Edits to a minibinder against an actinomycete two-component response regulator

Target sequence: MIRVQVVDDHALVREGIALILGARPDLDVVGQYASGPELLTSSVDADVVLLDLYLPGMDGLEVLRRLGPASPRVLMLTTVGRPREIREALSAGAAGFVLKDSSGDELAAAVRAAHQGVTALSPAVASALGAGGSLTPRERDVLELLGDGLSNKDIAVRLRLAERTVKVHVGNVLAKLGVTSRTQAALVARDR

Starting binder sequence: QNTIVFAVISPDGDIYIFFRADLDTGTFELIDVESDDDDDDDEDEALEEARERVLEIVRRLRQ

Computed backbone of the complex, before any changes:
Amino acid sequence: MIRVQVVDDHALVREGIALILGARPDLDVVGQYASGPELLTSSVDADVVLLDLYLPGMDGLEVLRRLGPASPRVLMLTTVGRPREIREALSAGAAGFVLKDSSGDELAAAVRAAHQGVTALSPAVASALGAGGSLTPRERDVLELLGDGLSNKDIAVRLRLAERTVKVHVGNVLAKLGVTSRTQAALVARDR
Amino acid sequence: QNTIVFAVISPDGDIYIFFRADLDTGTFELIDVESDDDDDDDEDEALEEARERVLEIVRRLRQ
């Protein structure tokens, strides 16, 4: 039984989430609060808190910082996720970040993942974190070696990675460069 | 519809591993690996551990 608290200043949203989660046999909504101070002064023990990012008075990031990264795990809720706010919440120890318009299955999956110590992100939140993303240092290494004409096997030997991991990096390089083949990526590498 | 991204962080915080899970089918796929560390010998171990953790989560979703 995963004990869940819900914090949102809009009663219908808060009650709706509680109903949706409470329908699952492994989830138990043990508290509902309209504000950060109400949550912080509660004596109710919980495993996961669903916390609205935008709360009047004490905002969600402040509540997250006061709770810390341990127990309860804090899953952030928002209507829109701005990359800076997402990064700040995750850096402050948020266990995940989901949209309020997520399906009941998505909310439940995020709660269960948070309880297991796995960060759950709505797809739009994950995309916002990667939107406009430049190549990582490893991806730059892979791009350079692609430009040198190395195969995935040779790149794997050179970088001391498994070939399957190289394949993932090559795919990410193609996507980030906006090209569809390794030949196109190699041409990009040579033109640098 | 009915998808979530799981991010698994290595114990030392240096490696981030991302999977996209389809909650309707119970399948998931690796979509990104990010490392801040120059020591790349740990990436394969972190990936296998992360896959096992996500598999357990997805398996419970289908029960």

The binder's first strand pairs, backbone to backbone, with T119 and L121 of the response regulator. Hydrophobic binder side chains cover the adjacent target residues A109, A113, V118 and A120, while an acidic stretch of the binder reaches a second patch around target R138, R164 and N172. All structures and effects described here are computational predictions and may not reflect real binding.

Assuming the binder acquires V33L, D40T, D41E and I57H, the complex is predicted to be less stable. The mutant has no reliable modelled placement. Losing the salt bridge from binder D40 to target R138 could contribute, as could setting a polar histidine against target A113 and V118, but the edits are not separated.

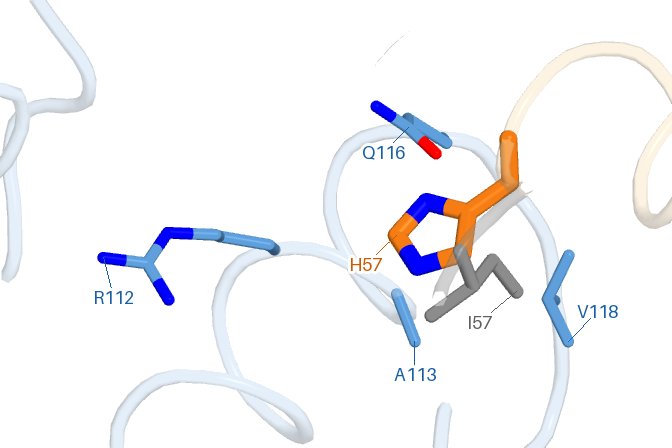
I57H near target A113 and V118, with the old side chain gray, the new one orange and target residues blue. Here and below, any dashes link polar atoms that lie close in one sampled model; the text goes by what most predictions agree on, which may be fewer bonds.

The sequence containing I4L is predicted to bind more tightly and becomes the running best. In the first strand, isoleucine rests on target A120, whereas leucine lies against E106, A109 and A110 of a target helix. Branching farther from the backbone probably suits this alanine-rich surface. The gain comes despite a lost salt bridge between binder E48 and target R164.

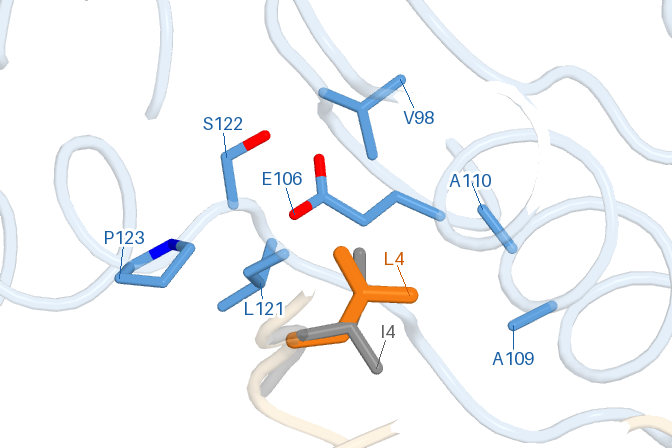
I4L beside target E106, A109 and A110.

Carrying A7F, L23H, D32W and E43Y, the binder is expected to bind far worse than the running best. Beforehand, binder loop residue L23 covers target D105, E106 and A109, and binder E43 pairs with target R138. Disturbed contacts or crowding by the new rings may be responsible, but the mutant's position is too uncertain to tell.

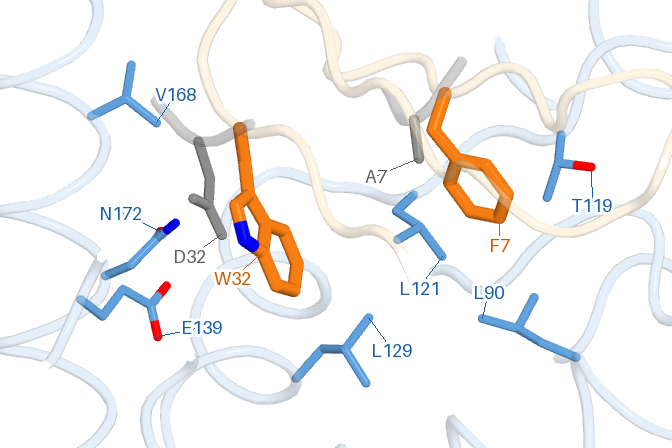
D32W and A7F with target T119, L121, E139 and N172.

Against the target, T3Q, I31V, V33H and L47N together make for a far worse predicted binder, with no dependable pose. In the running best, binder T3 touches target P123 and binder V33 touches target T165. Binder I31 and L47 only graze the target, so their replacement might act through the binder's own fold.

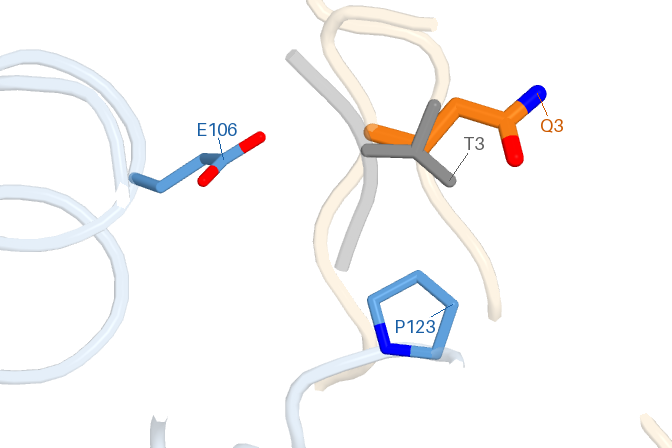
T3Q, overlaid on the earlier pose, near target E106 and P123.

When E56D is applied, binding should persist about unchanged. Glutamate on the binder helix only brushes target Q116, and the shorter aspartate forms a hydrogen bond to it. Such a peripheral bond may gain little over bonding to water, and the edit is not kept.

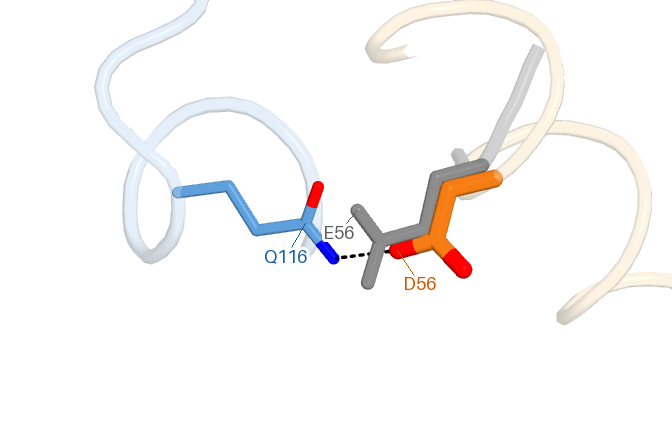
E56D beside target Q116.

Once T3I is introduced, the modelled interaction remains much the same. Both first-strand residues contact target P123 and make a backbone hydrogen bond to target E106, suggesting that the threonine hydroxyl is dispensable. T3 stays.

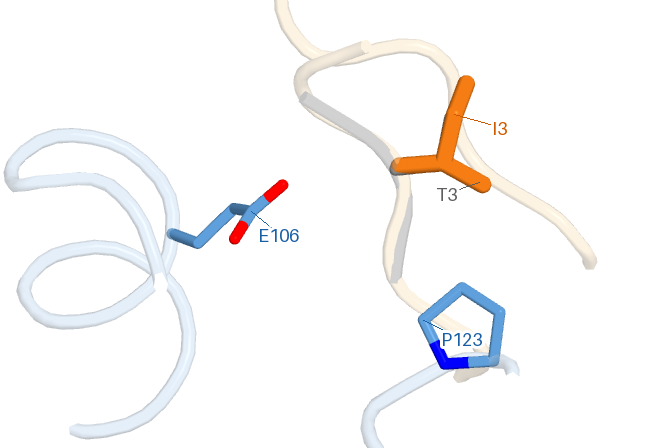
T3I with target E106 and P123.

Assuming the binder acquires R60W, the complex should be about as stable as before. Arginine at this helix position has no consistent partner, while tryptophan leans on target R112. The added contact brings no evident benefit and is not carried forward.

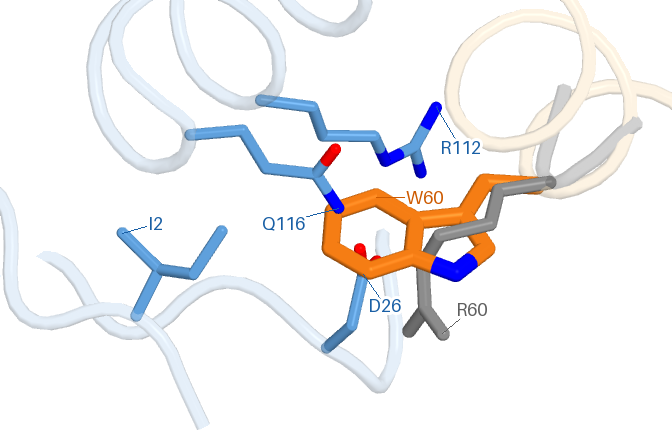
R60W near target D26, R112 and Q116.

The sequence containing F6L is predicted to bind with essentially unchanged tightness. Phenylalanine reaches from the first strand to target A113, V118 and A120, and leucine retains the last two. Elsewhere, binder E48 regains target R164 and binder L61 meets target R112. A smaller hydrophobic side chain appears sufficient, though F6 remains.

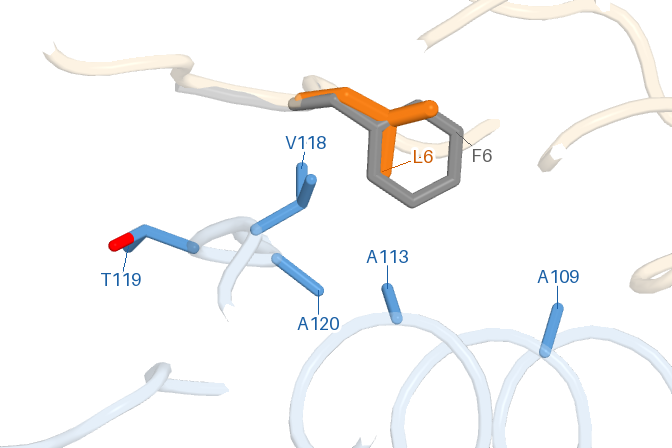
F6L among target A113, V118 and A120.

Carrying R60A, the binder is expected to bind like the running best, which is retained. Alanine only skims target R112, and the arginine it replaces has no steady contact to lose. Together with R60W, this suggests a tolerant position.

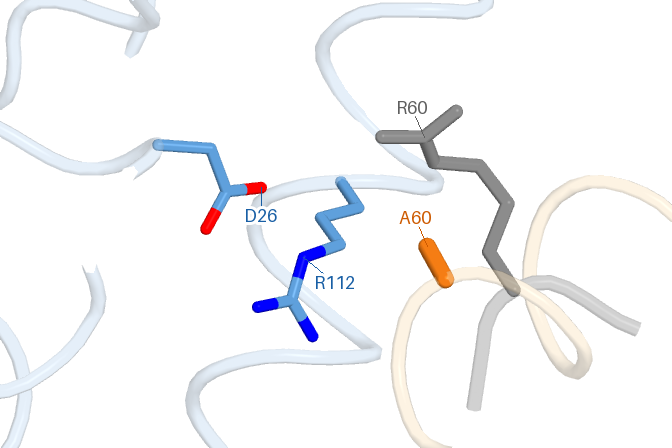
R60A near target D26 and R112.

Against the target, F6K makes for a far worse predicted binder, one that cannot be placed with confidence. Lysine would bring a charge onto the nonpolar patch of target A113, V118 and A120 that phenylalanine covers. Since leucine is tolerated, burying that charge is a likelier cause than losing the ring.

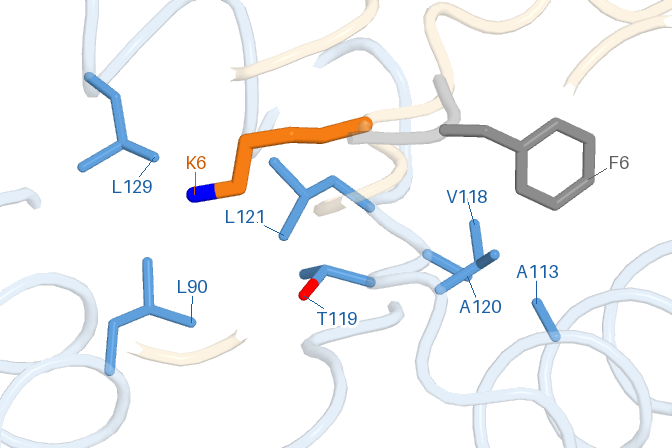
F6K, overlaid on the earlier pose, with target A113, V118 and A120.

When L61T is applied, contact with the target should strengthen, and the edit joins I4L in the running best. Leucine near the end of the binder helix sits on target A109. Threonine instead contacts target D105 and hydrogen-bonds to target R112, so a small polar group plausibly suits this charged rim. Binder R60 also settles against target R112, and binder E48 recovers its salt bridge.

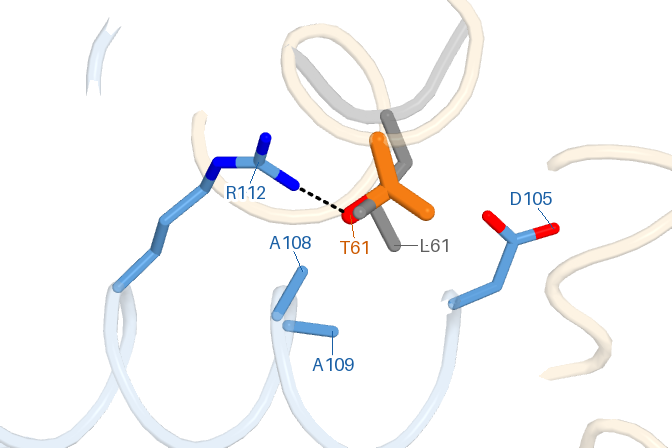
L61T with target D105, A109 and R112.

Once V5A is introduced, the predicted interaction weakens. Backbone pairing with target L121 survives, but alanine loses valine's contact with target A126. Contacts from binder T3 to target P123 and from binder E48 to target R164 also disappear. The first strand apparently needs side-chain packing as well as hydrogen bonds.

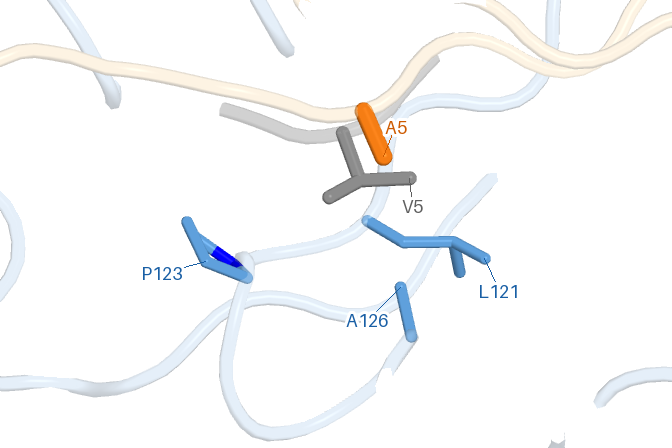
V5A beside target L121, P123 and A126.

Assuming the binder acquires A7L, Y16Q, D32Q and E43R, the complex is predicted to be more stable, and all four enter the running best. Binder L7 keeps alanine's pairing and packing with target T119. Position 16 has no steady target contact before or after, and position 43 remains marginal. In the third strand, Q32 exchanges a hydrogen bond to target N172 for packing and removes a negative charge near target E139. Neighbouring binder V33 gains contact with target V168 and a backbone hydrogen bond to N172, although binder D38 and R60 lose contacts with target R138 and R112, respectively. Relief of repulsion is plausible, but no single edit can be credited.

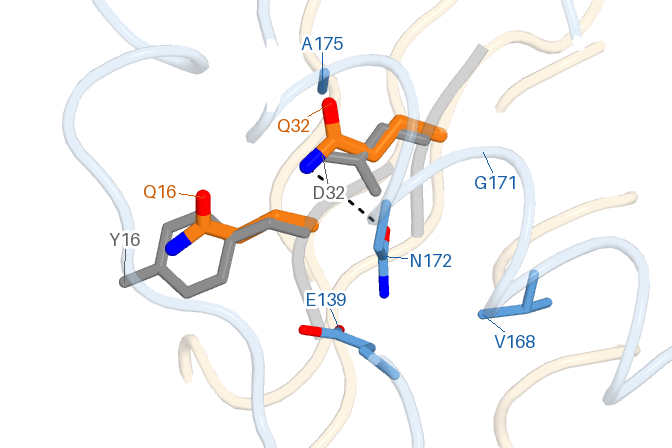
D32Q and Y16Q, with target E139, V168 and N172.

The sequence containing Q1S is predicted to bind about as tightly as before and is not adopted. Glutamine and serine alike scarcely reach target E106 from the binder's terminus, which probably explains the indifference.

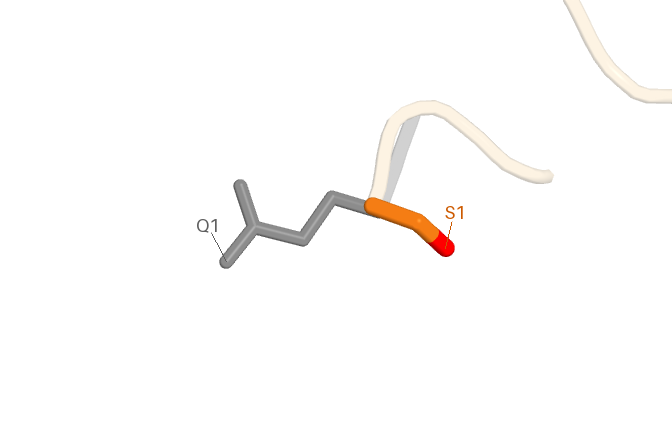
Q1S, with the old binder overlaid on the new pose and no target residue close enough to draw.

Carrying Q1K, the binder should bind like the running best, so Q1 stays. Despite its complementary charge, lysine makes only the same glancing contact with target E106. A new contact between binder F18 and target A131 brings no clear advantage.

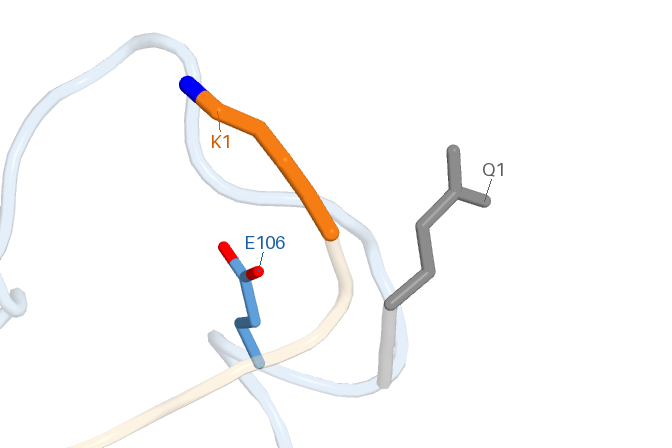
Q1K near target E106.

Against the target, L4E, F18N, L23S and R60E make for a far worse predicted binder, with no trustworthy placement. Binder L4 and L23 both lie against target E106 and A109 beforehand, so the edits remove hydrophobic cover and bring an acid near E106. Binder R60 by now forms a salt bridge with target D26, which glutamate could turn into repulsion, while binder F18 hardly meets target L121. Their individual effects are unresolved.

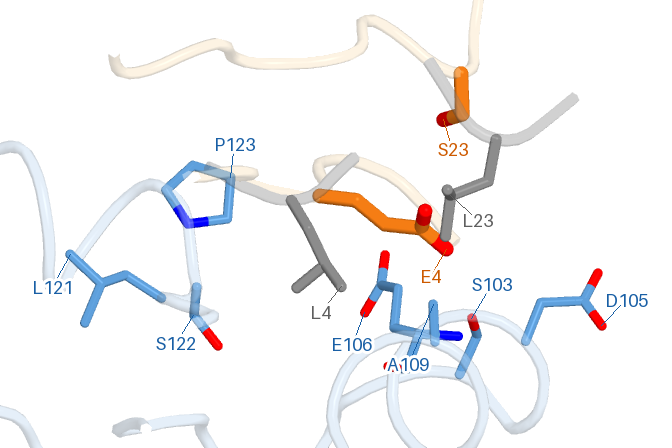
L4E and L23S, overlaid on the earlier pose, with target D105, E106 and A109.

The best design overall carries I4L, A7L, Y16Q, D32Q, E43R and L61T. It is predicted to bind far better than the start, with a confidently modelled interface.

Final sequence: QNTLVFLVISPDGDIQIFFRADLDTGTFELIQVESDDDDDDDRDEALEEARERVLEIVRRTRQ

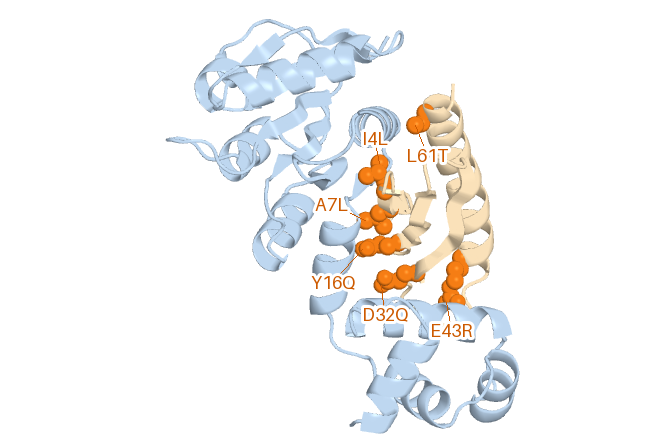
The final complex, with the target pale blue, the binder pale orange and side chains that differ from the start as orange spheres.

The predictions favor a binder strand paired with target T119 and L121 and supported by hydrophobic side chains: leucine at position 4 against target A109 and A110, valine rather than alanine at 5 against target A126, and phenylalanine or leucine at 6 over target V118 and A120. Binder L23 and I57 extend this cover, though neither is edited alone. At the rim they favor threonine over leucine at 61, beside target D105 and R112, and neutral glutamine at 32 near target E139 belongs to a favorable combination. Binder positions 1, 3, 56 and 60 tolerate the single edits tried. The predictions argue against placing a charge at 6 or shortening 5 and, less directly, against replacing the hydrophobic residues at 4, 23 and 57 with polar ones.